The target was a DUF3783 domain-containing protein from Pectinatus.

Target sequence: MDKRKEEKILLYNFSDEEYLNQISGIFKALRIQVVILKPEDYCQKIGYLLKLPGFSVVERDEDKDFDFNHEVLVFYNIKNKRLDEVLKKLRNADIEIIYKAVVTPLNRFWSLERLCLSIQKEHGYILEQKSKNE

Starting minibinder: SPEEARALAFFADRFVEESGPLSEASRDPEAQREFVDGVAEIARQLGLRDEARARRFARDLLREVLQ

Backbone model:
């Protein structure tokens, strides 16, 4: 079975429709499935949003909201060589998305909210390390 | 049953085959607990209804993934 047909990228918090269409077009040209997430998807497990077998919908807490003001890309089943190609295409189009993650055996069981916060924490750590090295 | 054993084996093989690289977060005890809870639920859906057995299957798979 062609592994590339199972390649997916989840897109979250893209408010500019033209920008979203531009980015989606790049991924579709590489034959990667694009999944556009909704604001309320914050509570769902990554595996559910990817439609992986065995993952069930999570009931949303109406009293809770998640306001994450960063565009996010989540890469599923994209091997290193292909991922390098994807990142190069984004760079060549002057597209910079700082908040990116790869789906792992463990983080597919995380909520989208938790994944976003984990990426944000990791980004803060990277900035701290660069400050120390200067 | 034999049918359930086949389904669980197929799930485990595809799960490992389709997995991406591990991150530093994979060593977080909470992340590992969530893995076990999630896999045990899937195992129960696939017919391994006994909770203790479903969790043992999940812990065994976690050990394999972390190797």
């Amino acid at each position: 079975m062609d592994k590339r047909k199972e390649e997916k990228i989840l897109l979250y918090n893209f408010s500019d429709e033209e920008y979203l269409n531009q980015i989606s077009g790049i991924f579709k040209a590489l034959r990667i499935q694009v999944v556009i997430l909704k604001p309320e998807d914050y509570c769902q497990k990554i595996g559910y949003l990817l439609k992986l077998p065995g993952f069930s919908v999570v009931e949303r807490d109406e009293d809770k909201d998640f306001d994450f003001n960063h565009e996010v890309l989540v890469f599923y089943n994209i091997k290193n060589k292909r991922l390098d190609e994807v990142l190069k295409k984004l760079r060549n189009a002057d597209i910079e998305i700082i908040y990116k993650a790869v789906v792992t055996p463990l983080n597919r069981f995380w909520s989208l909210e938790r994944l976003c916060l984990s990426i944000q924490k990791e980004h803060g750590y990277i900035l701290e390390q660069k400050s120390k090295n200067e | 049953s034999p049918e359930e054993a086949r389904a669980l084996a197929f799930f485990a093989d595809r799960f490992v085959e389709e997995s991406g690289p591990l991150s530093e977060a994979s060593r977080d005890p909470e992340a590992q607990r969530e893995f076990v809870d999630g896999v045990a639920e899937i195992a129960r859906q696939l017919g391994l209804r006994d909770e203790a057995r479903a969790r043992r299957f999940a812990r065994d798979l976690l050990r394999e993934v972390l190797q």

All structures and binding effects described here were computed, and none was measured.

## Ser26→Asp

Ser26, in a binder loop, rested against target Leu106. With aspartate there, the mutant was predicted to bind far better than the start and became the best design so far. Asp26 kept that contact while packing against target Thr104 and hydrogen-bonding to it. The carboxylate probably anchored the loop, which also gained contacts with target Tyr76 and Lys79.

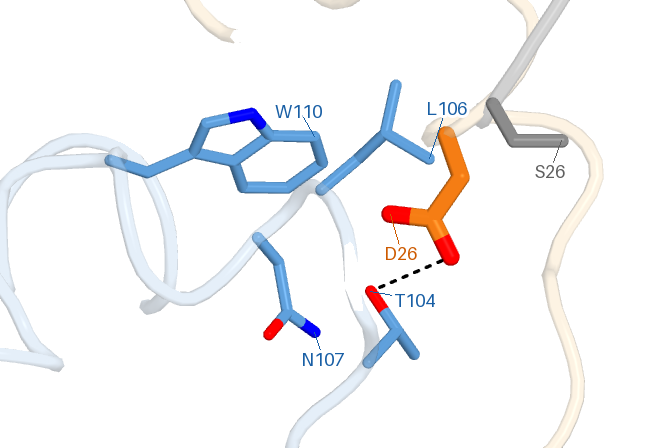
Ser26→Asp, with the old side chain in gray, the new one in orange, and target Thr104, Leu106, Asn107 and Trp110 in blue. The close-ups each come from a single predicted structure, whose polar contacts are dashed; some don't hold up in repeat predictions, and the text doesn't count them.

## Ala31→Tyr

In the binder's second helix, Ala31 touched target Trp110. Tyrosine was predicted to bind worse. It reached target Arg114 as well as Trp110, but binder Ser19 lost contact with target Thr104, suggesting that the bulky ring disturbed the fit nearby.

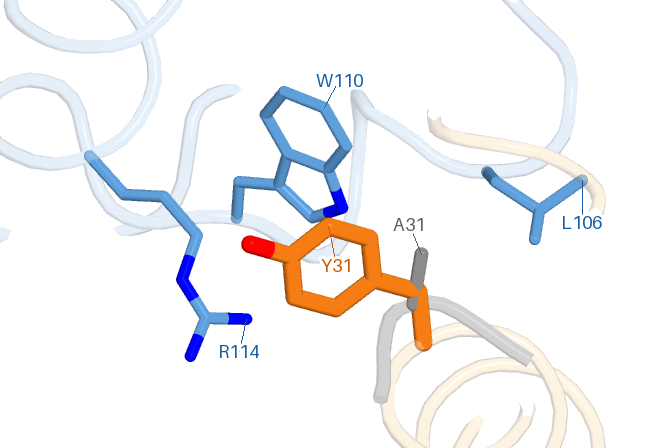
Ala31→Tyr beside target Leu106, Trp110 and Arg114.

## Glu18→Asp

Binder loop residue Glu18 lay against target Tyr76 and Asn77 and hydrogen-bonded to the tyrosine. Predicted binding was better with aspartate, and the substitution was carried forward. Asp18 retained those contacts and added a salt bridge to target Arg108, perhaps because the shorter side chain placed its charge more favorably.

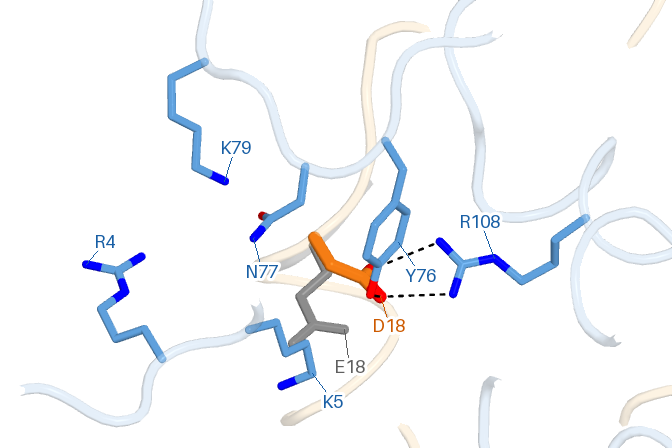
Glu18→Asp among target residues including Tyr76, Asn77 and Arg108.

## Glu34→Arg

Glu34, on the binder's second helix, formed a salt bridge with target Arg114. Reversing its charge gave a mutant predicted to bind far worse. The complex could not be modelled reliably, so the new contacts were unknown, though repulsion between the arginines was a plausible cause.

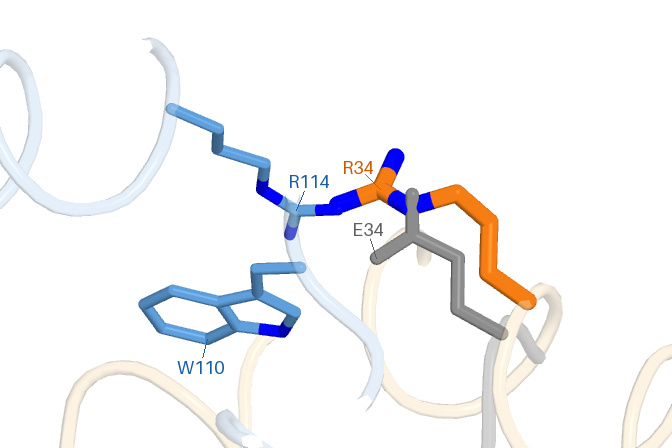
Glu34→Arg, with the mutant overlaid on the earlier design's pose, near target Trp110 and Arg114.

## Arg14→Leu/Ala31→Ser

Arg14, in the binder's first helix, touched target Pro53, while Ala31 met target Trp110. The pair was predicted to bind better, and both substitutions joined the best design so far. Leu14 packed against target Leu52 and Pro53 and made a backbone hydrogen bond to Arg108. Binder Ser31 added a hydrogen bond to target Trp110, although Asp18 lost its hold on target Tyr76. Leucine probably suited the nonpolar patch, and serine offered a polar group with little bulk, but their contributions could not be separated.

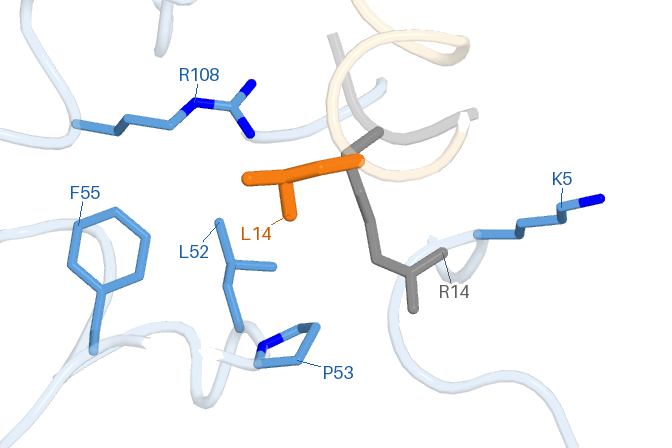
Arg14→Leu with target residues including Leu52, Pro53 and Arg108.

## Phe15→Ile/Glu17→Phe

Phe15, on the binder's first helix, contacted target Pro105 and Arg108, and loop residue Glu17 touched target Asn77. Predicted binding stayed about the same, and the pair was not kept. Neither new residue held a steady contact. Binder Leu14 shifted onto target Pro105 and Arg108, possibly filling in for the missing ring.

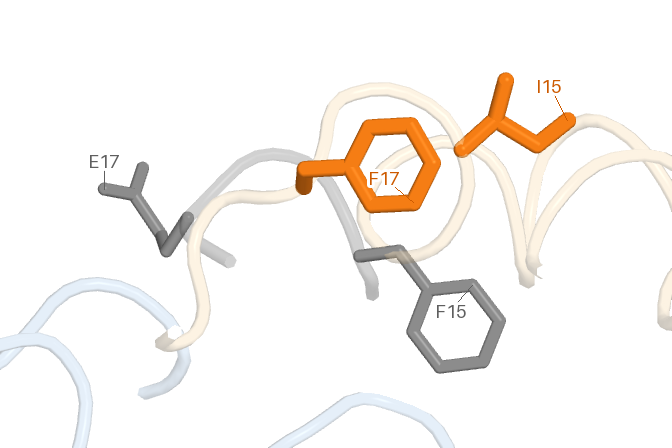
Phe15→Ile/Glu17→Phe, with the old binder overlaid on the new pose and no target residue close enough to draw.

## Asp18→Ser/Ser31→Arg

Binder Asp18 now had no stable partner, whereas Ser31 hydrogen-bonded to target Trp110. This mutant was predicted to bind far worse. Ser18 hydrogen-bonded to target Arg108, but Arg31 lost serine's bond and brought a positive charge near target Arg114, whose salt bridge to binder Asp28 disappeared. Repulsion was a likely factor, though neither substitution was tested alone.

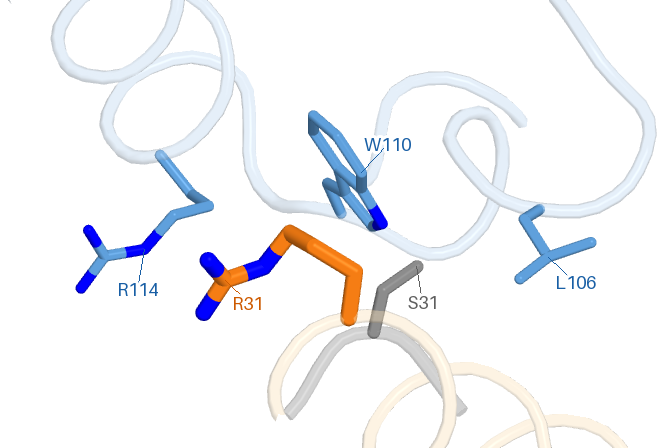
Ser31→Arg next to target Leu106, Trp110 and Arg114.

## Asp13→Arg/Glu34→Asp

Binder Asp13, in the first helix, and Glu34 formed salt bridges with target Arg4 and Arg114, respectively. Replacing both made little difference to predicted binding, so neither change was adopted. Asp34 preserved its bridge, while Arg13 made a backbone hydrogen bond to target Lys5 that may have offset the loss at Arg4.

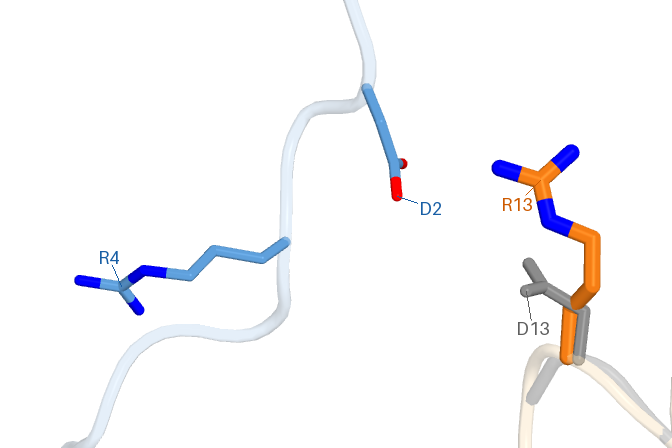
Asp13→Arg near target Asp2 and Arg4.

## Asp13→Glu

This substitution lengthened the binder acid that paired with target Arg4. The mutant was predicted to bind about as well as the best design so far, which stayed in place. Glu13 lost the salt bridge and only grazed target Lys5, implying that the bridge contributed little.

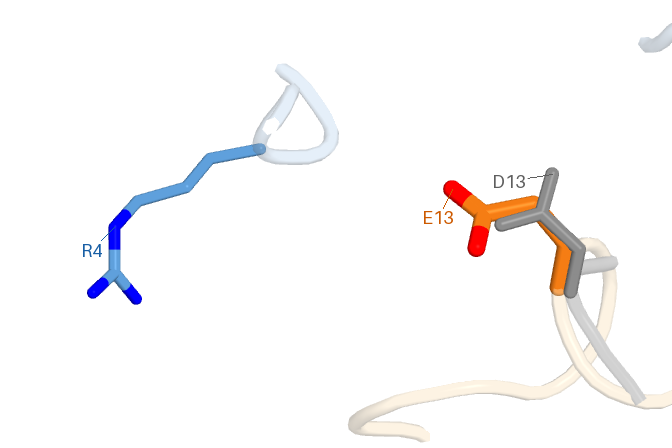
Asp13→Glu beside target Arg4.

## Phe10→Glu/Leu14→Pro

In the binder's first helix, Phe10 touched target Pro53, and Leu14 engaged target Leu52, Pro53 and Arg108. Together the substitutions made predicted binding worse. Glu10 found no lasting partner, and Pro14 lay against target Arg4 instead. Lost nonpolar packing or distortion of the helix by proline could have been responsible.

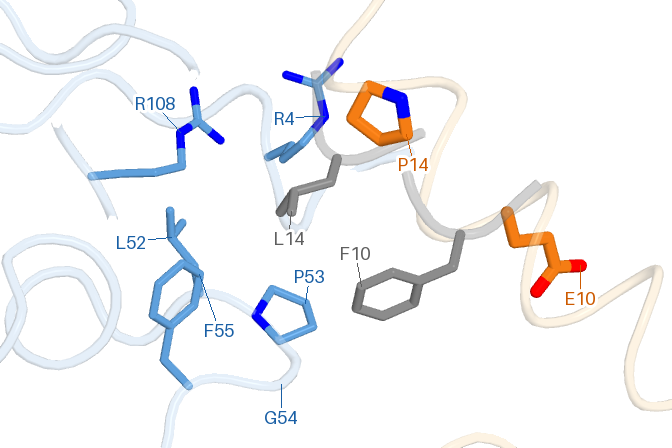
Phe10→Glu/Leu14→Pro with target residues including Arg4, Leu52, Pro53 and Arg108.

## Ser23→Asp/Phe35→His

Binder loop residue Ser23 had no regular contact, while Phe35, in the second helix, sat against target Pro105, Leu106 and Phe109. Far worse binding was predicted for this mutant. Asp23 lay near the like charge of target Glu122, and the smaller, more polar His35 no longer reached target Pro105. Either change, or both, could have caused the drop.

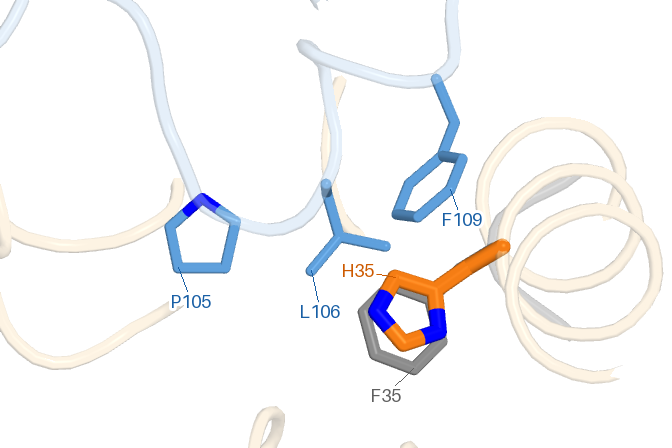
Phe35→His against target Pro105, Leu106 and Phe109.

## Phe10→Glu/Leu62→Arg

Binder Phe10 rested on target Pro53, and Leu62, in the third helix, just brushed target Leu106. The mutant was predicted to bind worse. Glu10 only skimmed target Arg4, Arg62 had no steady contact, and binder Leu14 lost target Leu52. A second setback involving Glu10 suggested that an acid fitted poorly there, although it was never isolated.

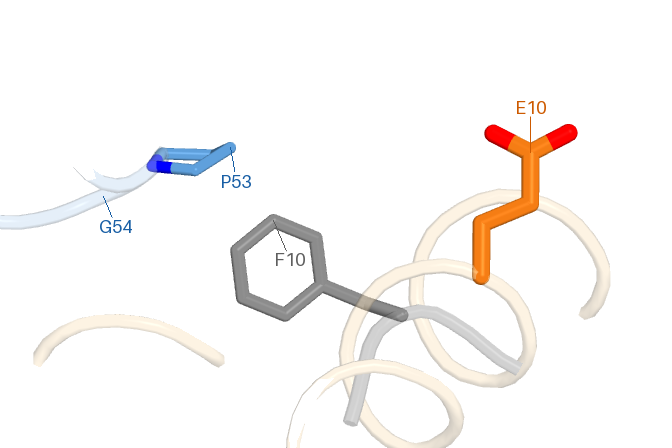
Phe10→Glu near target Pro53 and Gly54.

## Ala25→Gln

Ala25, in the binder loop, leaned on target Trp110. Glutamine left predicted binding essentially unchanged and was not retained. It hydrogen-bonded to the side chain and backbone of target Ser118, a gain that may only have repaid the lost tryptophan contact and the cost of shedding water.

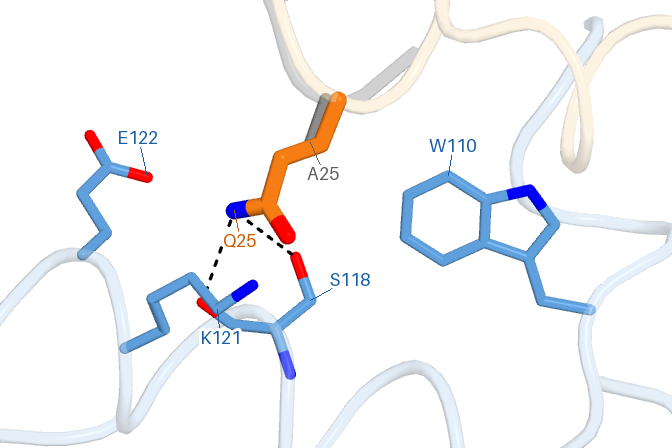
Ala25→Gln with target Trp110, Ser118, Lys121 and Glu122.

## Val39→Trp

On the binder's second helix, Val39 met target Phe109. The prediction for tryptophan was worse binding. Trp39 touched the same residue, but the binder's first helix lost contacts with target Arg4, Leu52 and Pro53. The large ring may have nudged the binder out of position.

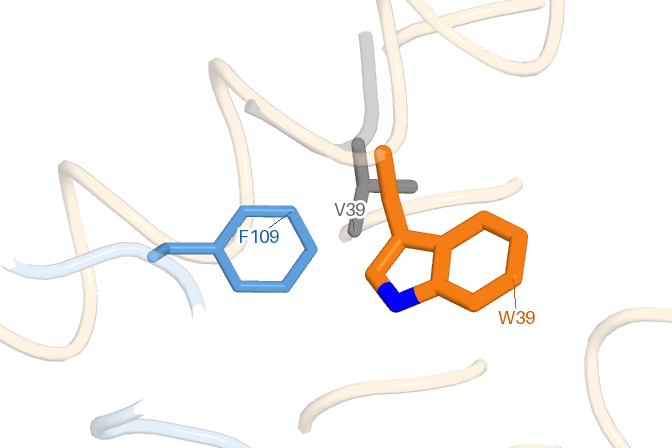
Val39→Trp facing target Phe109.

## Val65→Ala

Val65, in the binder's third helix, contacted target Pro105. Trimming it gave similar predicted binding, and valine stayed. Ala65 made only glancing contact with target Pro105 and Leu106, while binder Leu14 moved onto that proline and perhaps compensated.

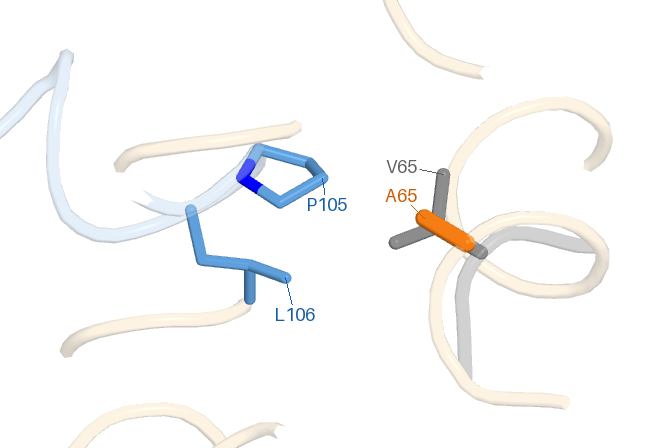
Val65→Ala beside target Pro105 and Leu106.

## Glu34→Leu/Ile42→Trp

Along the binder's second helix, Glu34 paired with target Arg114 and Ile42 touched target Gly54. The mutant was predicted to bind about equally well and was set aside. Leu34 packed against target Trp110 and Arg114, and Trp42 covered target Pro53 and Gly54. The added packing may have balanced the lost salt bridge.

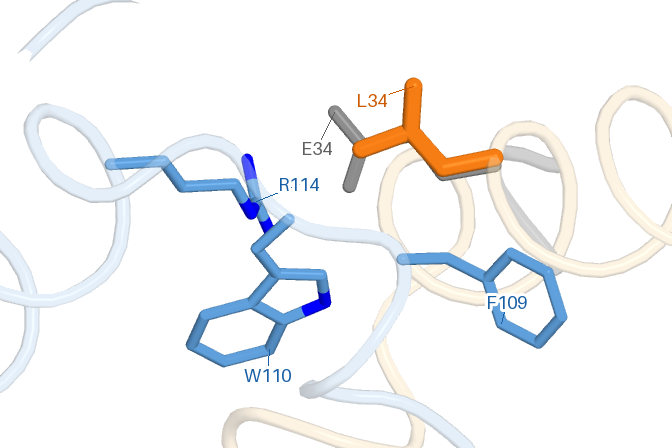
Glu34→Leu with target Phe109, Trp110 and Arg114.

## Phe15→Gln/Ser19→Trp

Binder Phe15 lay on target Pro105 and Arg108, while Ser19, in the loop, had no consistent partner. No clear change in binding was predicted, and the pair was dropped. Gln15 lacked a steady contact, but Trp19 and Leu14 both met target Pro105, possibly replacing the phenylalanine's packing.

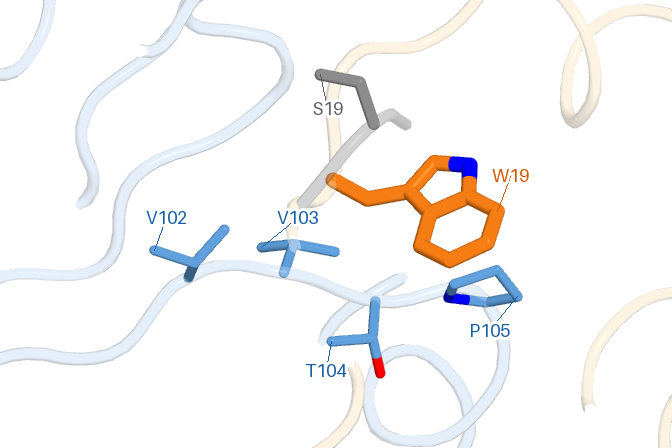
Ser19→Trp, with the old binder overlaid on the new pose, near target Val102, Val103, Thr104 and Pro105.

## Phe10→Leu/Leu22→Trp

Binder Phe10 touched target Pro53, and loop residue Leu22 nestled against target Thr104 and Leu106. With both replaced, predicted binding was far worse. Leu10 held no stable contact, and Trp22 occupied a different target patch made of Phe75, Leu83, Lys100 and Val102. Tryptophan may have been too large for the original site, but the loss of Phe10 could also have mattered.

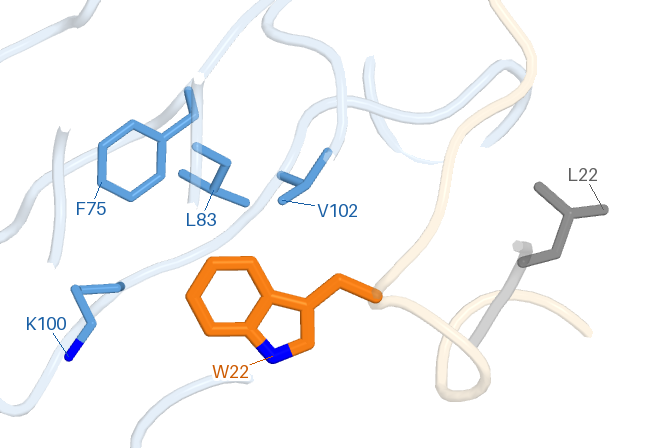
Leu22→Trp, with the old binder overlaid on the new pose, among target Phe75, Leu83, Lys100 and Val102.

## The design and its target

The best design overall carried Arg14→Leu/Glu18→Asp/Ser26→Asp/Ala31→Ser. It was predicted to bind far better than the start, with a confidently modelled interface.

Final sequence: SPEEARALAFFADLFVEDSGPLSEADRDPESQREFVDGVAEIARQLGLRDEARARRFARDLLREVLQ

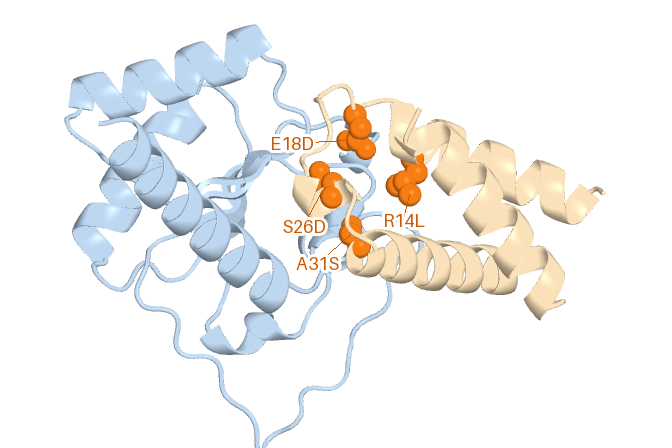
The whole final complex, with the target in pale blue, the binder in pale orange and the side chains that differ from the start as orange spheres.

The predictions favored a binder that covered the target's nonpolar surface: Phe35 and a compact Val39 over the target's Pro105, Leu106 and Phe109 patch, Leu22 against target Thr104 and Leu106, and Phe10 and Leu14 around target Pro53. Except for Val39, the evidence for these came from paired substitutions.

Around that core, they favored short polar side chains. Asp26, bonded to target Thr104, gave the largest predicted gain. Asp18 also helped, although it had no steady contact in the final complex. Binder position 31 appeared to need a small residue such as serine beside target Trp110, while binder Asp28, Glu30 and Glu34 complemented target Arg114. Binder positions 13, 15, 17, 19, 25, 42 and 65 tolerated the substitutions tried, and position 34 accepted aspartate or leucine in paired mutants.

The predictions argued against arginine at binder positions 31 and 34, near target Arg114, and against large aromatics at 31 and 39. Less certainly, they disfavored tryptophan at 22, acids at 10 and 23, proline at 14 and histidine at 35.